# Designing an antibody against an SFV1 structural protein

Our target is a viral structural protein from Alphalipothrixvirus SFV1: MSLSNYTIYLLKKYLDVEVKGNAINIYNFKRLSVEDLNGYVVITAFFEWGLIRKHYEKLIFIISNQNVTLDIHGMTLRFKGSVNIYSYGDYVTFVIYVYE

The starting Fv, with heavy chain (HC) and light chain (LC) each numbered sequentially: VH: EVQLQQSGPELVQPGASVKISCKTSGYSFPIYYIHWVKQSHGKSLEWIGGINMNRGKTSYKQSFKDKATLTVDKSSSTAYMELNSLTSEDSAVYYCATIAFDYWGQGTLVTVSA VL: DILLTQSPAILSVSPGERVSFSCRASQSIDKGLHWFQQRINGSPRLLIEYTSYSASGIPSRFSGSGSGTDFTLTINSVESEDIADYYCQQFDSTPYTFGSGTKLEIK

Modelled complex:
Amino acid sequence: MSLSNYTIYLLKKYLDVEVKGNAINIYNFKRLSVEDLNGYVVITAFFEWGLIRKHYEKLIFIISNQNVTLDIHGMTLRFKGSVNIYSYGDYVTFVIYVYE
Amino acid sequence: EVQLQQSGPELVQPGASVKISCKTSGYSFPIYYIHWVKQSHGKSLEWIGGINMNRGKTSYKQSFKDKATLTVDKSSSTAYMELNSLTSEDSAVYYCATIAFDYWGQGTLVTVSA
Amino acid sequence: DILLTQSPAILSVSPGERVSFSCRASQSIDKGLHWFQQRINGSPRLLIEYTSYSASGIPSRFSGSGSGTDFTLTINSVESEDIADYYCQQFDSTPYTFGSGTKLEIK
């Protein structure tokens, strides 16, 4: 299964998103930060745009086993599933499967 | 605060073209996509299309594909809509709006004189 | 194209009354529906996003519900400032479409 339509709506509200099935491309990607915090993997994707005045946004995934917490602009969504991340320079692809 | 400032009203003759601007500003998050919407005579709203401000990719309602041309000037954060071959059926208020339709411009009145 | 049918065309109520607006889609749009308020000479104002979530700054008396093809906007206790036209809009698939609107009048 893919992300809920509400989750995709929220991603598109705050980020430059292109959805192709279970793959979600997000542009203006800057970098990833990965932290292993005592049984939790915290992945932060950073986004930056603008020429002179820079603007910033981030996505935070908190993963423990199959439990994923996704923070979009301070709004928290939870699901069971998998997240695979592939970076391609100025965009990042999240391939997300939601179980059940 | 996000703001969408549209160009002023237009009075034009049939057959002419008009180019409406929508200047985006605000500091809370990027405005990377703009919808354009038509409202005739205080009636319901009709989606024309939209444009990605970052990448320039457009989407059009089929009935507007040959009527409207959407462009963007990324350096000035301004979206444009050009309406061509104007007829009285094109007389309306035209709005720009953000991707979630949560912020709207003030509207641009286009009047095509008979 | 997905047709949105709003009913009734006009609602006339007294201040303090509860009022409900109906929007019916010609096919399932899941929960991909917005509600807008438009006062005379004003731009549309997002009230309820994604069927049931209040937009920023919207009074709590406004609520939304529904799924699939049948959607409802409710004002628990109508105030005089609520005099406006109300539109539903689907964003499930392009072309995005709007309902014909319901005018709210205060007796």

Every structure and binding change we discuss is a computational prediction, unconfirmed by measurement.

## 1. HC S28R + LC D30R + LC Y50R

HC S28 grazes target H73, LC D30 hydrogen-bonds to target N5, and LC Y50 lies against target N5, Y6 and Y9. With three arginines, predicted affinity falls sharply, and we keep the start as our working design. No reliable binding position emerges. Losing an aromatic ring while adding positive charge near a lysine-bearing helix may be responsible.

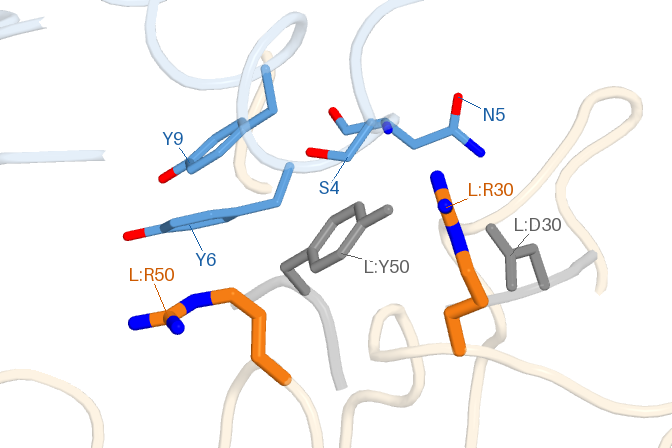
LC Y50R and D30R, old side chains gray and new ones orange, with target S4, N5, Y6 and Y9 in blue. Only one of the repeated predictions is pictured each time, with dashes for its possible hydrogen bonds; only those that persist from model to model count as bonds in the text.

## 2. LC G32A

This CDR-L1 glycine has no lasting target contact. The mutant is superior by the score and becomes the working design. Alanine makes no steady contact either, and HC K57 loses its salt bridge to target E18. Contacts don't explain the gain, though alanine might stiffen the loop.

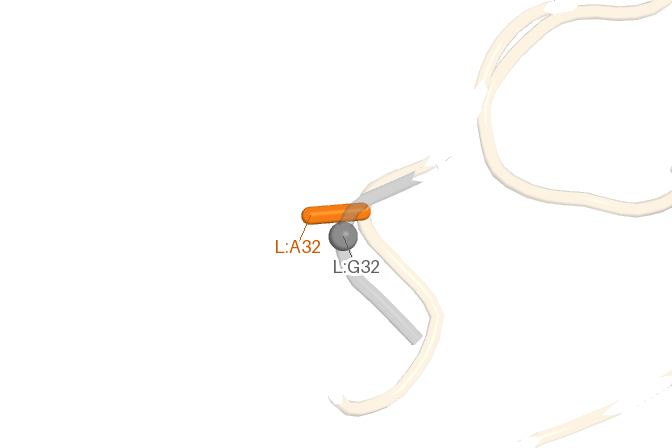
LC G32A, with no target residue close enough to draw.

## 3. HC F29L + P30T

In CDR-H1, F29 rests on target Y14 and H73, and P30 on target W49. Predicted affinity holds about level, so we adopt neither mutation. Leucine shifts to target W49, H55 and E57, threonine brushes target K13, and HC N54 loses its hydrogen bond to target D16. Gains and losses may cancel.

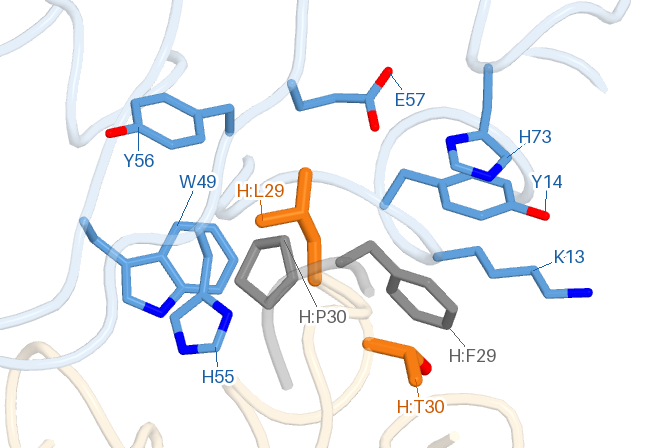
HC F29L and P30T near target K13, Y14, W49, H55 and H73.

## 4. HC F29L + LC S54Q + LC Y96I

Of these residues, only HC F29 steadily touches the target, at Y14 and H73. Predicted affinity rises, and all three mutations go forward. This time leucine stays on target Y14, and HC Y27 gains a backbone hydrogen bond to target H55. CDR-H1 may sit better, but the LC mutations, still out of contact, could contribute indirectly.

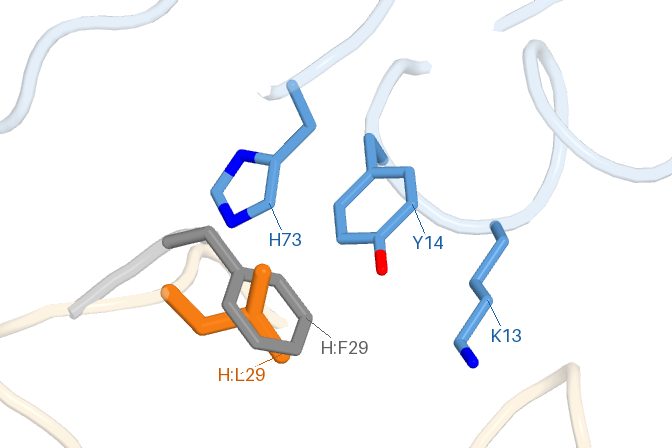
HC F29L with target K13, Y14 and H73.

## 5. HC P30R + Y32F

HC P30 leans on target W49, while HC Y32 nestles among target Y14, L15, D16 and W49. The pair is inferior by the score, and we discard it. Arginine still reaches W49, but phenylalanine does not. HC L29 leaves target Y14, and hydrogen bonds to target H55 and D16 disappear. Proline's rigidity or tyrosine's hydroxyl may help position the loop.

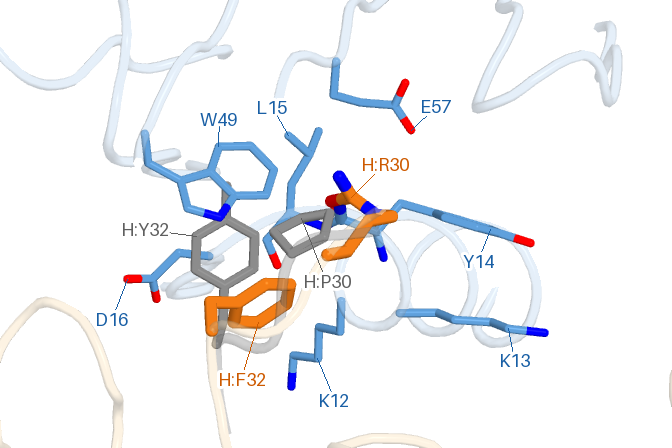
HC Y32F and P30R near target Y14, L15, D16 and W49.

## 6. HC S28G

This CDR-H1 serine only skims target H55. Predicted affinity is essentially unchanged, and the working design stands. Glycine skims H55 too, while HC Y27 loses its bond there and HC Y32 slips off target W49. Apparently the serine side chain contributes little.

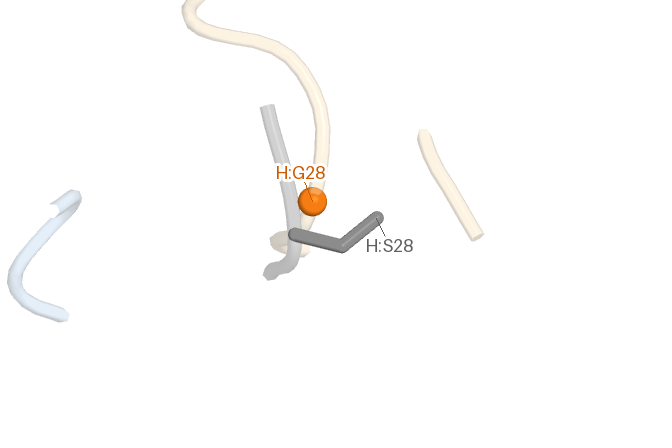
HC S28G, with no target residue within drawing range.

## 7. HC G26S + R55K + I99Q

HC G26 brushes target H55, and HC I99 brushes target K12 and K13. In CDR-H2, R55 forms a salt bridge with target D16 and lies on target Y27. Predicted affinity falls steeply, so we keep none of these. Serine gains a backbone hydrogen bond to H55, and glutamine bonds to the K13 backbone, but lysine retains only the Y27 contact. The missing salt bridge is our suspect: arginine's flat, forked tip pairs especially well with a carboxylate.

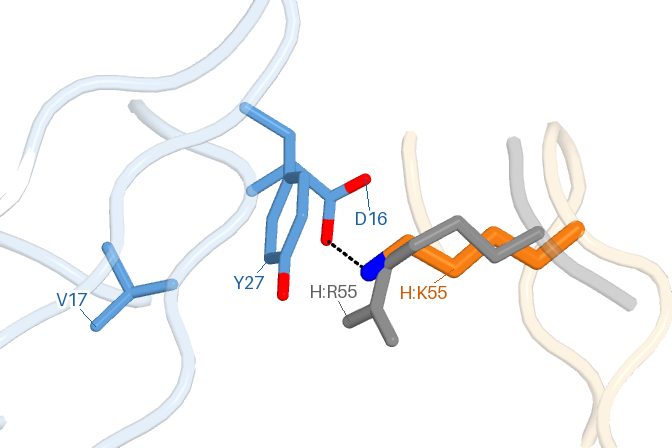
HC R55K with target D16, V17 and Y27.

## 8. HC P30T + Y32P

Again we change HC P30, on target W49, and HC Y32, which spans target Y14 through D16 and W49. The result is far inferior by the score and is dropped. Threonine keeps W49, but the new proline merely grazes L15. HC K57 regains its salt bridge to target E18, which seems poor compensation for the ring's broad contact.

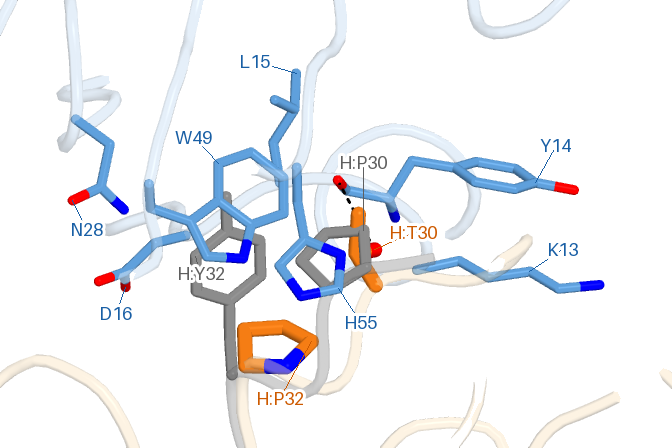
HC Y32P and P30T near target Y14, L15, D16 and W49.

## 9. HC Y32R + HC R55G + LC D30E

HC Y32 and R55 both engage target D16 and its surroundings, while LC D30 bonds to target N5. Predicted affinity falls a long way, and the working design stays. The complex cannot be modelled with confidence. Removing both the ring and the salt bridge plausibly undoes the grip around D16.

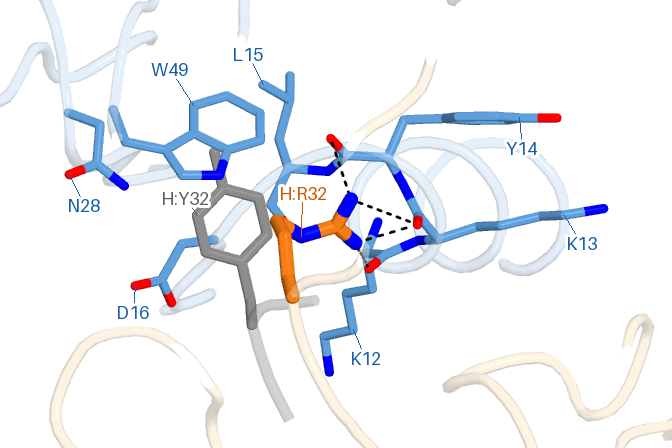
HC Y32R near target Y14, L15, D16 and W49.

## 10. HC S28G + I99Y

HC S28 sits at the edge of target H55, and I99, in CDR-H3, only lightly meets target K12 and K13. This pair is superior by the score, and we carry it forward. Tyrosine settles against target Y9, K12 and K13. Since S28G alone was neutral, the ring probably deserves the credit, covering an aromatic neighbor and the lysines' hydrocarbon stems.

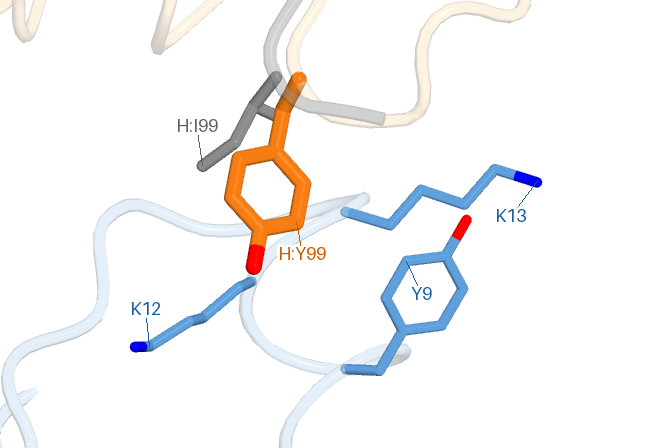
HC I99Y with target Y9, K12 and K13.

## 11. HC N54S + HC D102Q + LC Y53N

HC N54 hydrogen-bonds to target D16 and N28 and touches target W49. HC D102 grazes target K13, and LC Y53 rests on target Y6. Predicted affinity falls, and we leave these behind. Serine keeps only W49, glutamine still grazes K13, and asparagine scarcely reaches Y6. The shorter side chains likely sacrifice both hydrogen bonding and aromatic packing.

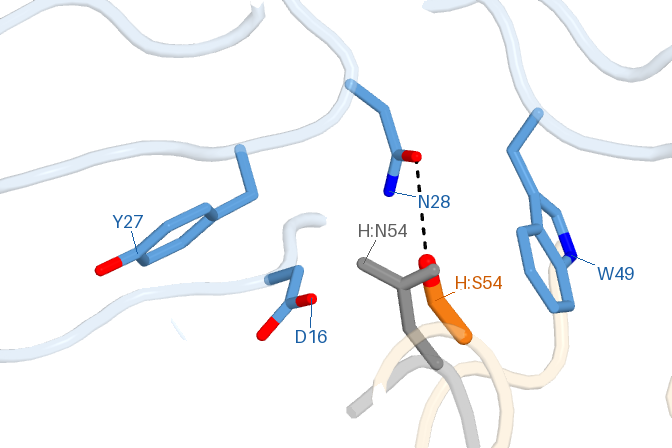
HC N54S with target D16, Y27, N28 and W49.

## 12. HC M53A

This CDR-H2 methionine makes no sustained target contact. By the score the mutant is comparable, so methionine stays. Alanine also sits clear of the target, suggesting that side-chain size matters little here.

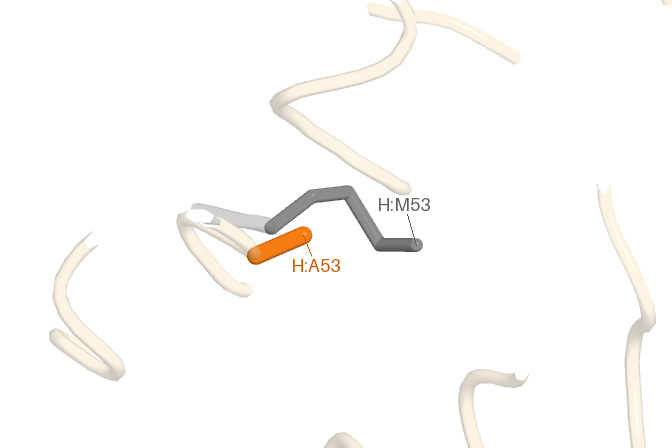
HC M53A, with no target residue near enough to show.

## 13. HC I31V + R55L + Y99E

HC I31 brushes target W49, HC R55 holds target D16 and Y27, and HC Y99 covers target Y9, K12 and K13. The trio is markedly inferior by the score, and we reject it. Valine and leucine make no steady contact, and glutamate just skims K12. Losing the salt bridge and the ring together probably outweighs any attraction to the lysines.

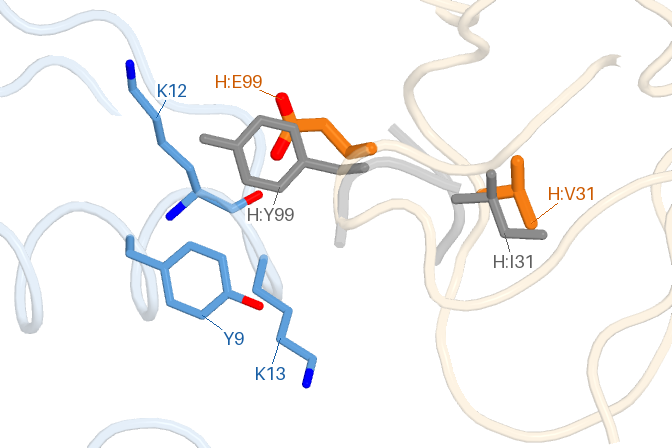
HC Y99E and I31V with target Y9, K12 and K13.

## 14. HC Y99K + D102K

In CDR-H3, Y99 lies across target Y9, K12 and K13, while D102 grazes K13. Predicted affinity falls, leaving the working design in place. K99 hardly reaches K12, and K102 loses contact. HC Y32 gains backbone hydrogen bonds to target K12 and L15, but lost packing and repulsion between lysines may cost more.

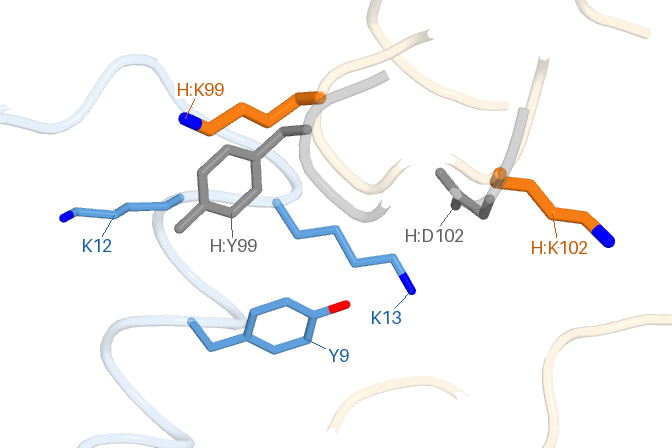
HC Y99K and D102K with target Y9, K12 and K13.

## 15. LC D92Y + S93G + P95S

None of these CDR-L3 residues steadily touches the target. Predicted affinity rises, and we keep all three mutations. The replacements make no lasting contact either, so the interface offers no direct explanation.

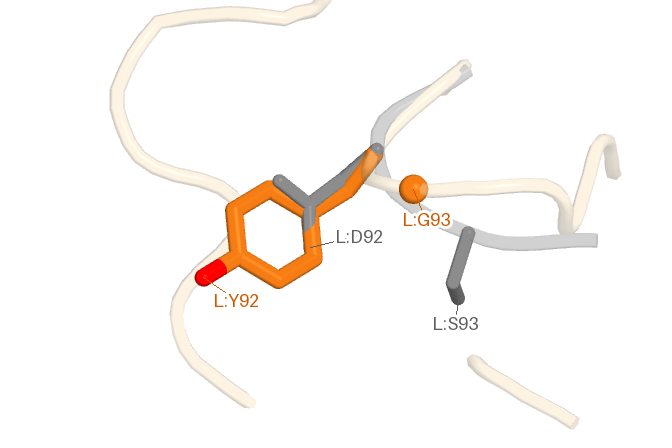
LC D92Y and S93G, with no target residue close enough to draw.

## What this target wants

Our best design comes from step 15 and is far superior to the start by the score: VH: EVQLQQSGPELVQPGASVKISCKTSGYGLPIYYIHWVKQSHGKSLEWIGGINMNRGKTSYKQSFKDKATLTVDKSSSTAYMELNSLTSEDSAVYYCATYAFDYWGQGTLVTVSA VL: DILLTQSPAILSVSPGERVSFSCRASQSIDKALHWFQQRINGSPRLLIEYTSYQASGIPSRFSGSGSGTDFTLTINSVESEDIADYYCQQFYGTSITFGSGTKLEIK

It carries HC S28G + F29L + I99Y and LC G32A + S54Q + D92Y + S93G + P95S + Y96I.

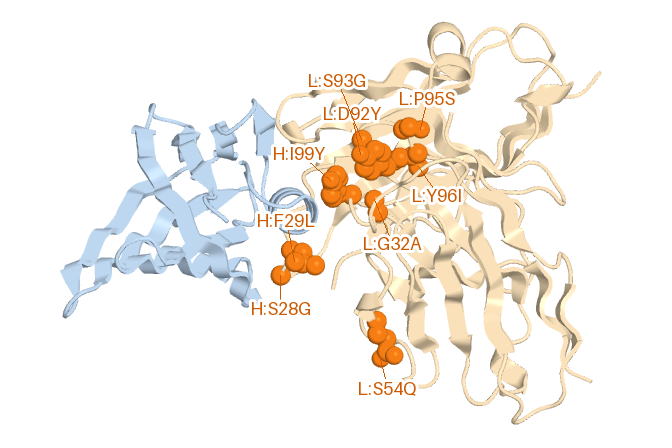
The final complex, target pale blue and binder pale orange, with side chains that differ from the start as orange spheres.

Along the target helix bearing Y6, Y9, K12 and K13, the predictions favor aromatic rings: tyrosines at HC 99, LC 50 and LC 53, supported by LC H34 and F91. LC E49 adds a salt bridge to target K13, and LC D30 a hydrogen bond to target N5.

Around target D16, they favor arginine at HC 55 and hydrogen-bonding asparagines at HC 52 and 54. Beside it, target Y14, L15 and W49 suit the packing offered by HC L29, P30 and Y32. Changes away from the contacts, particularly in CDR-L1 and CDR-L3, can also raise predicted affinity.

The predictions discourage replacing HC R55, even with lysine, removing the interface tyrosines, or adding positive charge near the helix lysines. Those mutations always came in combinations, so their individual costs remain inferences.